# Mutating a minibinder against a HigA family antidote protein

The starting design was a helical minibinder of 69 residues, set against a HigA family addiction module antidote protein from Enterobacteriaceae.

Target sequence: MTSTKKNIPHPGVIVHGEMEYLGITDDELAQQMSLEVEILRLLIEGKCSISEEIAKKLEQAIGSTAEQWLRIQETYNARESLN

Starting design: QSLEERIVEVLKSKEFRELAFEFFGDNRDELERLLEVADSGEPDAPKEVIRMMEKMPPYFRYLVREFLQ

Predicted starting complex, target first:
């Protein structure tokens, strides 16, 4: 990865991209996750972190494992502190 | 050059693979199988890669898209 594009994304960017891939709206995903849509929107905007609860809900709704979602969040936090 | 062929080129790149292995320790076997297909040179490899990518986690598809542009 070149230095001009080497920003580790907030996991919300990944969630948003997957919604576009699957063709689902934030209302639909929030419903599938049993999550308030306003919380989902904050996550997508990079304004809140993935908790264990949210990670498990993402696993059920769009896949991956809860552990992997949490690792993405941890990696984002670590890379953000170095830059 | 087709999108499928561009994806195979991304999967072959060392920079992509270093990041992929960093994030996908739990999916290492699946990742290695997919990369083996990308390296195979088989005429149907681009199509098979697409099928295998659908089974990968969302972060994998995000990473491929980032390397494409």
């Amino acid at each position: 990865m070149t230095s001009t594009k080497k920003n580790i994304p907030h996991p919300g960017v990944i969630v948003h991209g997957e919604m576009e891939y699957l063709g689902i709206t934030d209302d639909e995903l929030a419903q599938q996750m049993s999550l308030e849509v306003e919380i989902l929107r904050l996550l997508i905007e990079g304004k809140c972190s993935i908790s264990e609860e949210i990670a498990k809900k993402l696993e059920q709704a769009i896949g991956s494992t809860a552990e992997q979602w949490l690792r993405i969040q941890e990696t984002y936090n670590a890379r953000e502190s170095l830059n | 050059q087709s999108l499928e062929e561009r994806i195979v080129e991304v999967l072959k790149s060392k920079e992509f693979r270093e990041l992929a292995f960093e994030f996908f320790g739990d999916n290492r076997d699946e990742l290695e199988r997919l990369l083996e297909v990308a390296d195979s040179g088989e005429p149907d490899a681009p199509k098979e890669v697409i099928r295998m990518m659908e089974k990968m986690p969302p972060y994998f598809r995000y990473l491929v898209r980032e390397f494409l542009q």

All structures and binding effects described here were predicted by computation, not measured.

Binder helix 5 supplied most of the interface. Its Pro58 rested on target Glu18, Ser64 and Trp69, while Tyr59 and Tyr62 covered a hydrophobic patch formed by target Pro9, Val13, Ile14 and Ile72. Binder Arg61 paired with target Glu18 and lay against target Tyr21. Elsewhere, binder Glu22 and Asp26 formed salt bridges with target Arg79 and Arg71, respectively.

Each round mutated the best binder so far, called the parent.

## Round 1: P58R+R65N+Q69E

Judged against the parent, the P58R+R65N+Q69E variant's predicted hold on the target was looser. It could not be placed reliably. Of the three binder residues, only Pro58 had made substantial contact, so crowding by the long arginine was a plausible but unproven cause.

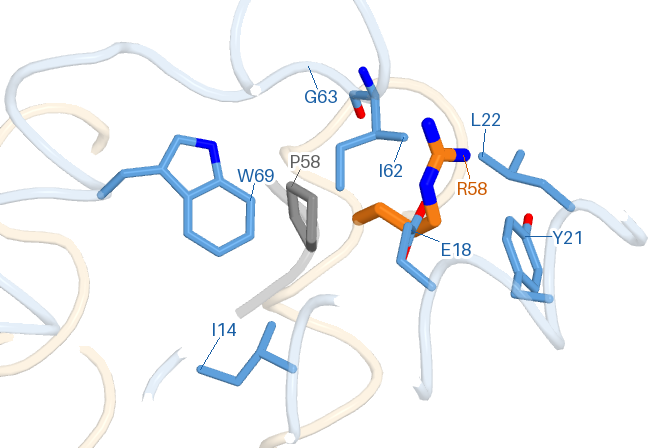
P58R laid onto the parent's pose near target Glu18, Tyr21 and Trp69, with the old side chain gray, the new one orange and target residues blue. The close-ups each come from a single predicted structure, whose polar contacts are dashed; the text goes by what most predictions agree on, which may be fewer bonds.

## Round 2: F23Q+D26E+I50V+Y62W

The computed effect of F23Q+D26E+I50V+Y62W was favorable for binding, and this variant became the parent. Binder Gln23 settled against target Ile8, which phenylalanine had only grazed. Binder Glu26 kept the bridge to target Arg71, despite approaching the target's like-charged Glu67. Binder Trp62 laid its broader ring on target Pro9 and Ile14, giving up Val13, while binder position 50 stayed outside the interface. No single mutation could be credited.

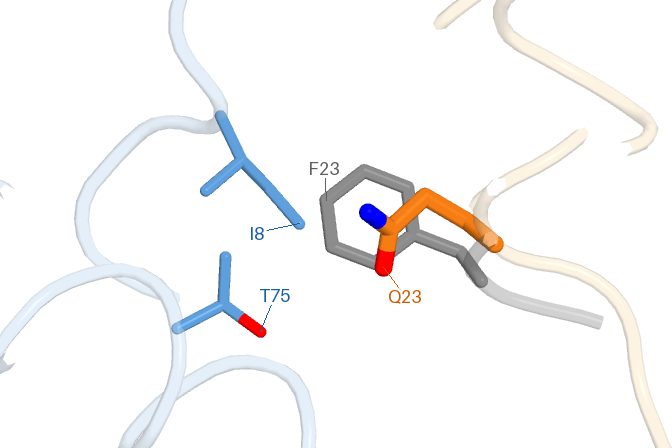
F23Q beside target Ile8 and Thr75.

## Round 3: E26D+E54D+R65I+F67H

The E26D+E54D+R65I+F67H variant was expected to bind far more weakly than the parent. No dependable pose emerged. Binder Glu54 and Arg65 had been peripheral, and Asp26 had reached target Arg71 in the starting design. Suspicion therefore fell on replacing binder Phe67, which had leaned on target Lys6, although that change was not isolated.

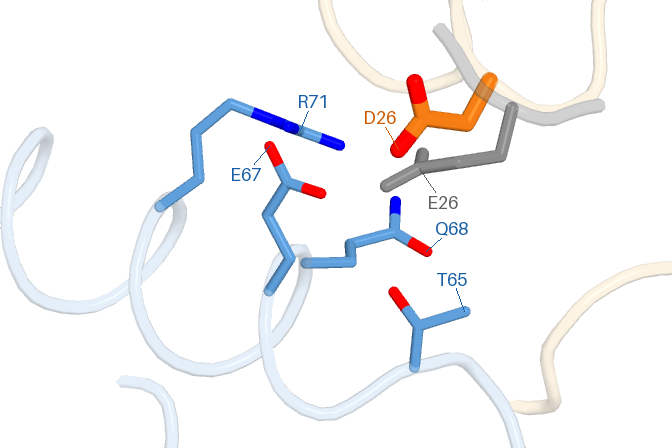
E26D laid onto the parent's pose near target Glu67, Gln68 and Arg71.

## Round 4: W62Y+E66Y

With W62Y+E66Y, modelled binding came out weaker than for the parent. Binder Tyr62 regained target Val13, and binder Tyr66 brushed target Lys5 and Asn7, where glutamate had made no lasting contact. These additions may not have compensated for losing tryptophan's larger surface.

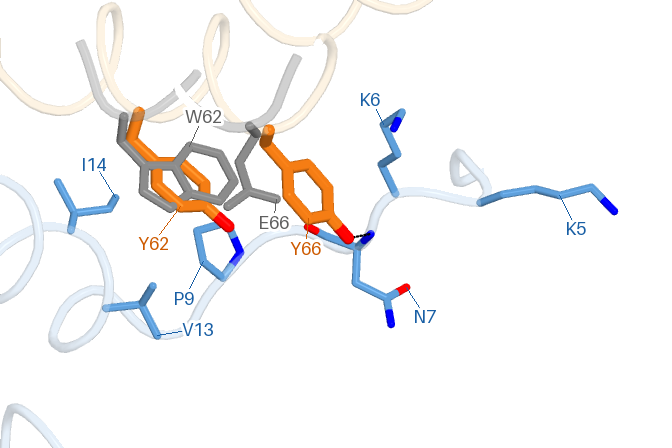
W62Y+E66Y with target Lys5, Asn7, Pro9, Val13 and Ile14.

## Round 5: Y59F

Relative to the parent, the Y59F variant's predicted grip was firmer, and the mutation was carried forward. Both rings touched target Ile8, Ile14 and Ile72. Since only a hydroxyl was removed, this nonpolar site probably favored a ring with no polar group to strip of water.

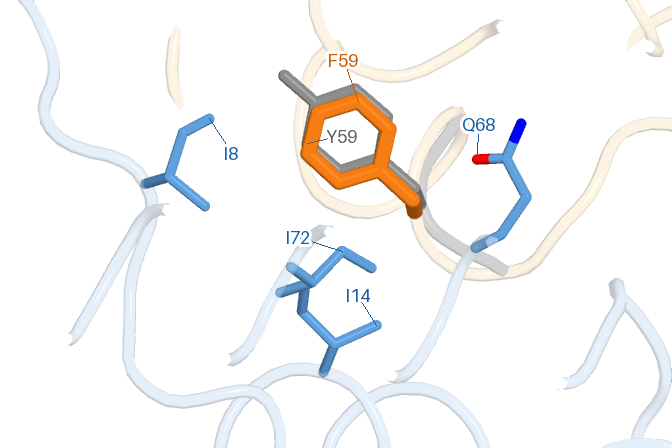
Y59F among target Ile8, Ile14, Gln68 and Ile72.

## Round 6: E15S+F24S+W62L+E66D

The predicted effect of E15S+F24S+W62L+E66D was strongly unfavorable for binding. The variant found no convincing position on the target. In the parent, Trp62 had covered target Pro9 and Ile14, Glu15 had hydrogen-bonded to the target Lys6 backbone, and Phe24 and Glu66 had made glancing contacts. Losing the large ring was one likely contributor.

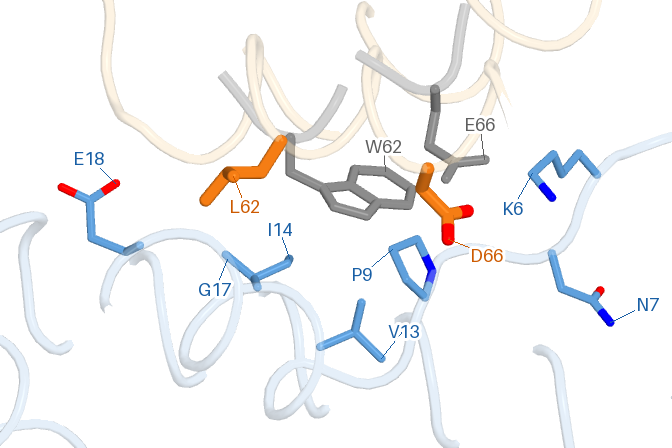
W62L+E66D with target Lys6, Pro9, Val13 and Ile14.

## Round 7: G25P

The G25P variant was predicted to bind much more weakly than the parent. Glycine had skimmed target Gln68 and Arg71, whereas proline rested on Arg71, so the contacts did not explain the loss. Proline's restricted backbone may have strained this particular parent's loop.

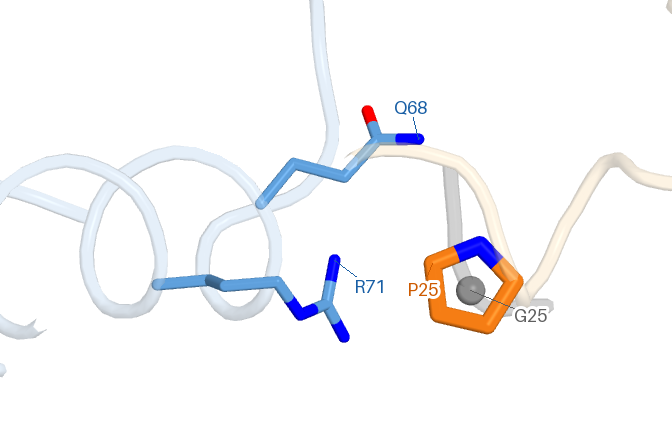
G25P beside target Gln68 and Arg71.

## Round 8: S13N+E15D

With S13N+E15D, computed binding came out about equal to that of the parent, which was retained. Binder position 13 made no persistent contact either way. The shorter Asp15 lost the hydrogen bond to the target Lys6 backbone, suggesting that this bond contributed little.

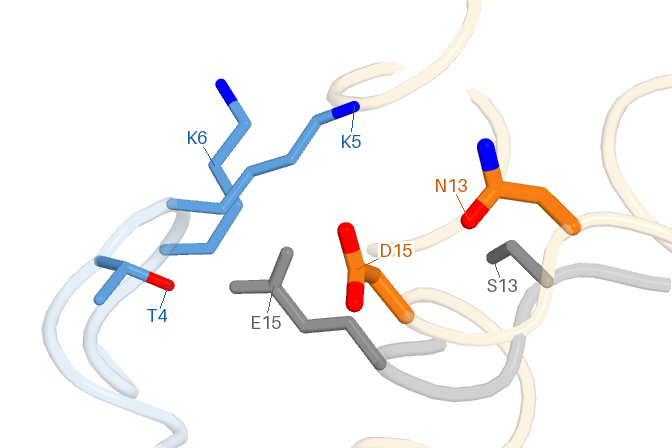
S13N+E15D with target Thr4, Lys5 and Lys6.

## Round 9: G25D+K47R

Compared with the parent, G25D+K47R had a looser predicted hold. Binder Asp25 gained a salt bridge to target Arg71, and binder Glu26 gained hydrogen bonds to target Ser64 and Thr65. However, binder Leu19 left target Lys6, while binder position 47 remained out of contact. The new polar bonds may have cost packing or loop flexibility.

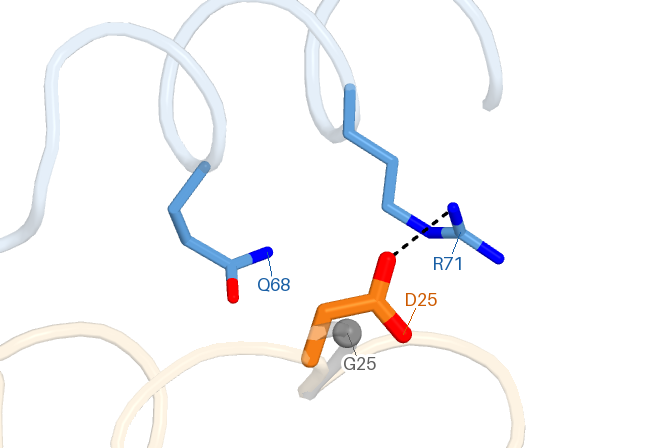
G25D beside target Gln68 and Arg71.

## Round 10: E15D

The modelled effect of E15D alone was neutral for binding, and the parent stayed. A faint contact with target Thr4 replaced the hydrogen bond to the target Lys6 backbone, again implying that the bond was dispensable.

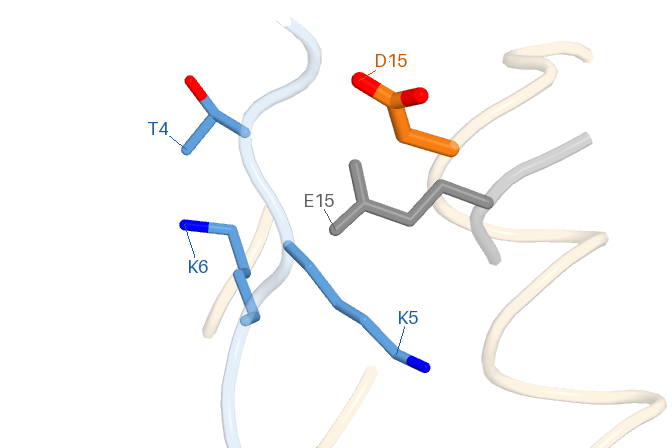
E15D with target Thr4, Lys5 and Lys6.

## Round 11: E54W+R61L+W62Y

The E54W+R61L+W62Y variant was expected to show far weaker binding than the parent. Its placement was too uncertain to assign contacts. Leucine could not reproduce the salt bridge from binder Arg61 to target Glu18. Shrinking binder Trp62, or adding bulk where Glu54 had grazed target Tyr21, may also have hurt.

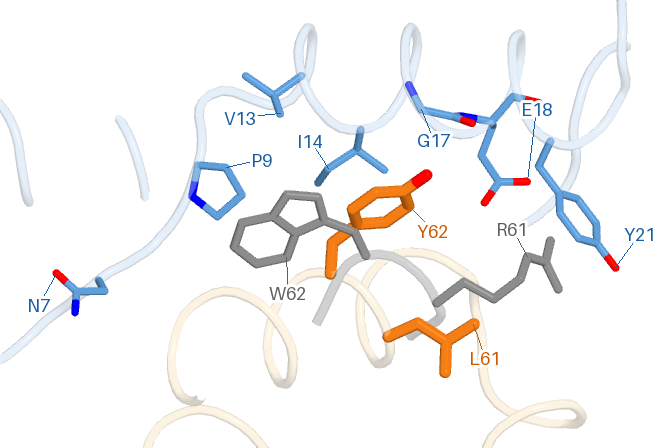
R61L+W62Y with target Pro9, Ile14, Glu18 and Tyr21.

## Round 12: E15Q+E18Y

With E15Q+E18Y, predicted binding came out weaker than for the parent. Binder Gln15 hydrogen-bonded to the target backbone at Thr4 instead of Lys6, and binder Tyr18 lost glutamate's light contact with target Lys5. Removing two negative charges near these lysines probably reduced electrostatic attraction.

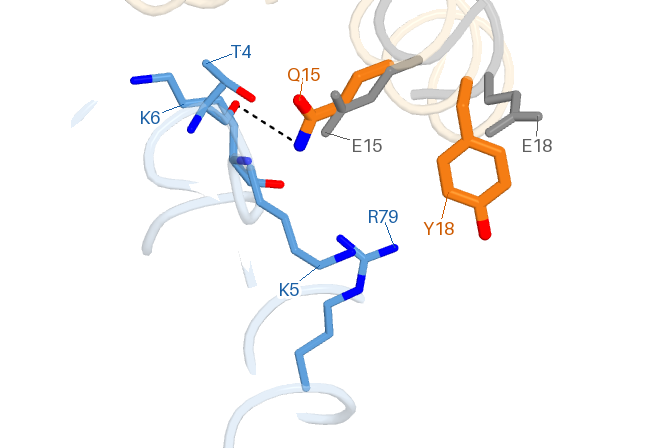
E15Q+E18Y with target Thr4, Lys5, Lys6 and Arg79.

## Round 13: Q23M

Judged against the parent, the Q23M variant's modelled hold was looser. In this parent, Gln23 lay against target Arg71, hydrogen-bonded to target Thr75, and bonded through its backbone to target Gln68 and Arg71. Methionine simply rested on target Ile8, which binder Phe59 no longer covered. The site apparently favored a polar amide over a similarly sized hydrophobic group.

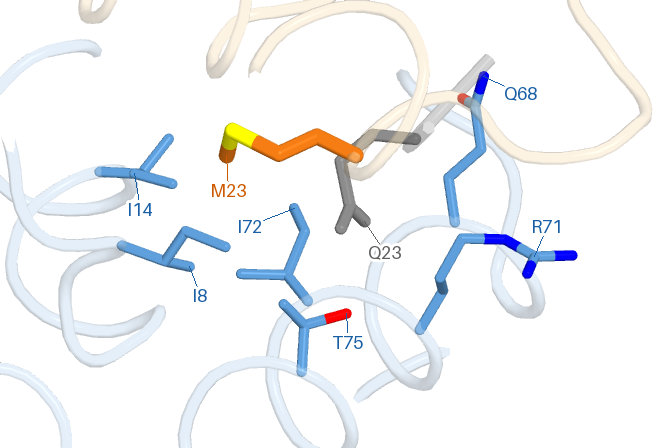
Q23M among target Ile8, Gln68, Arg71 and Thr75.

## Round 14: E15Q+E54L

The computed effect of E15Q+E54L was unfavorable for binding. Binder Gln15 lost the bond to target Lys6, binder Leu54 stayed marginal to target Tyr21, and binder Glu26 approached the like-charged target Glu67. Because aspartate had been tolerated at position 15, losing the charge there was a reasonable suspect.

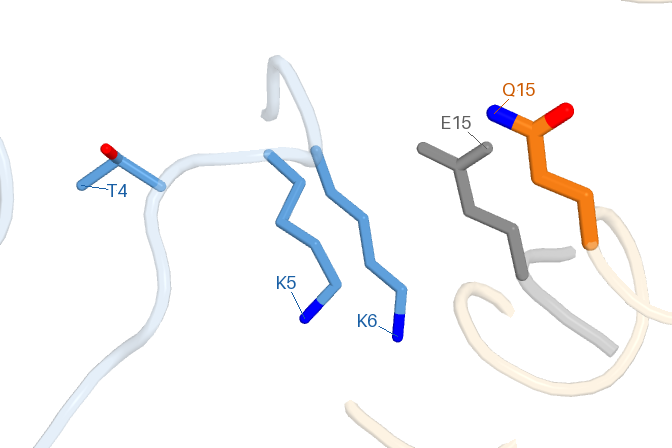
E15Q with target Thr4, Lys5 and Lys6.

## Round 15: L19I+F67Y

The L19I+F67Y variant was predicted to bind more strongly than the parent, and replaced it. Binder Ile19 reached target Lys5 as well as Lys6. Binder Tyr67 preserved the ring's contact with target Lys6 and added hydrogen bonds to the target backbone at Thr4 and Lys6. Here a tyrosine hydroxyl evidently found partners, although either mutation could have supplied the gain.

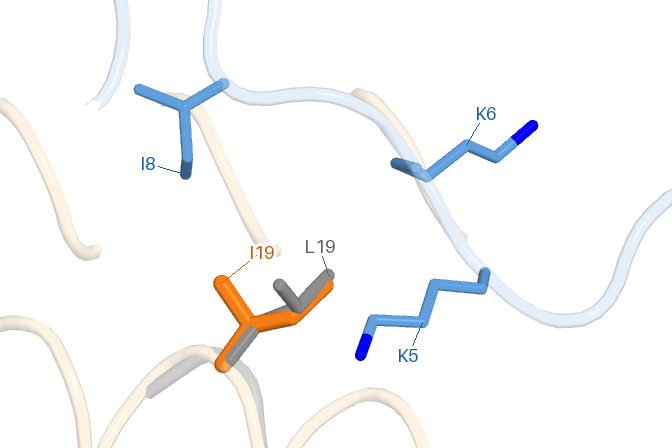
L19I beside target Lys5, Lys6 and Ile8.

## Round 16: E15D+F24M+G25P

With E15D+F24M+G25P, predicted binding came out stronger than for the parent, and all three mutations were kept. Binder Asp15 and Pro25 turned light contacts into packing against target Lys5 and Arg71, respectively, while Met24 only skimmed target Gln68. Binder Glu18 gained a salt bridge to target Lys5, and binder Glu26 a hydrogen bond to target Gln68.

Alone, E15D had been neutral and G25P very damaging in the predictions. The neighboring methionine, or the mutations from round 15, may have let the loop accommodate proline.

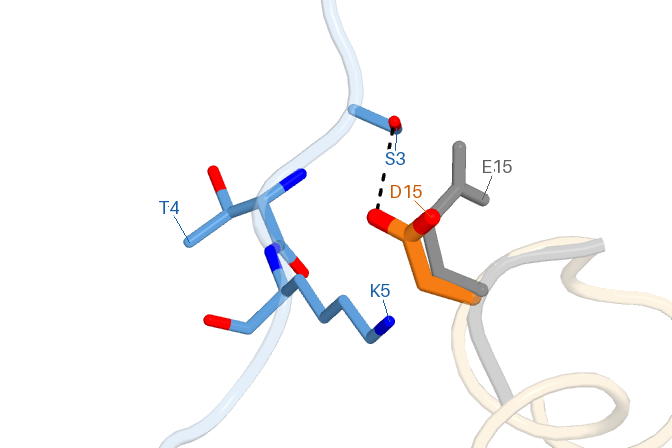
E15D with target Ser3, Thr4 and Lys5.

## Round 17: P25L

The P25L variant's predicted hold was neither firmer nor looser than the parent's, so proline stayed. Leucine likewise lay against target Arg71, while binder Glu26 shifted from target Gln68 to Thr65. Proline's ring therefore seemed inessential.

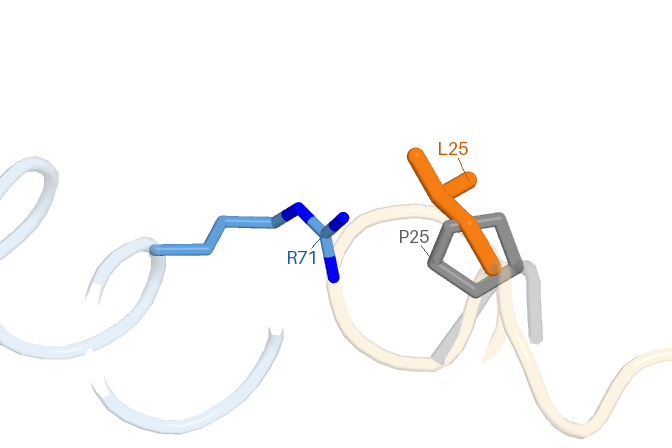
P25L beside target Arg71.

## What the target wanted from a binder

The best design came from round 16 and was predicted to bind far better than the start, with a confidently modelled interface. It carried E15D+L19I+F23Q+F24M+G25P+D26E+I50V+Y59F+Y62W+F67Y.

Final design: QSLEERIVEVLKSKDFREIAFEQMPENRDELERLLEVADSGEPDAPKEVVRMMEKMPPFFRWLVREYLQ

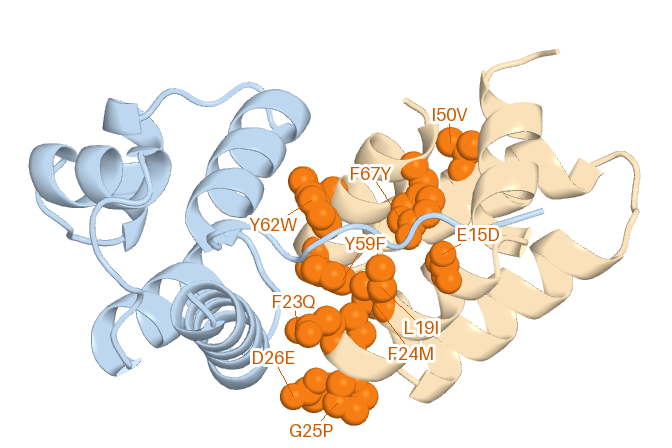
The final complex, with the target pale blue, the binder pale orange and side chains that differ from the start as orange spheres.

The predictions favored a hydrophobic center on binder helix 5: compact Pro58 against target Trp69, Phe59 among the target's isoleucines, and broad Trp62 over target Pro9 and Ile14. Alongside, binder Arg61 supplied a positive partner for target Glu18.

Around target Lys5 and Lys6, they favored acidic residues at binder positions 15, 18 and 22, together with branched Ile19 and hydrogen-bonding Tyr67. Along target Gln68, Arg71 and Thr75, they favored the binder's polar Gln23 and acidic Glu26.

Single mutations argued against a hydroxyl on the binder's ring at position 59 and methionine at 23. Combined mutations argued, less directly, against enlarging Pro58, shrinking Trp62, or neutralizing Arg61 or the acids facing the target's lysines. Proline at binder position 25 was favored only in combination with other changes, so that loop was best judged as a unit.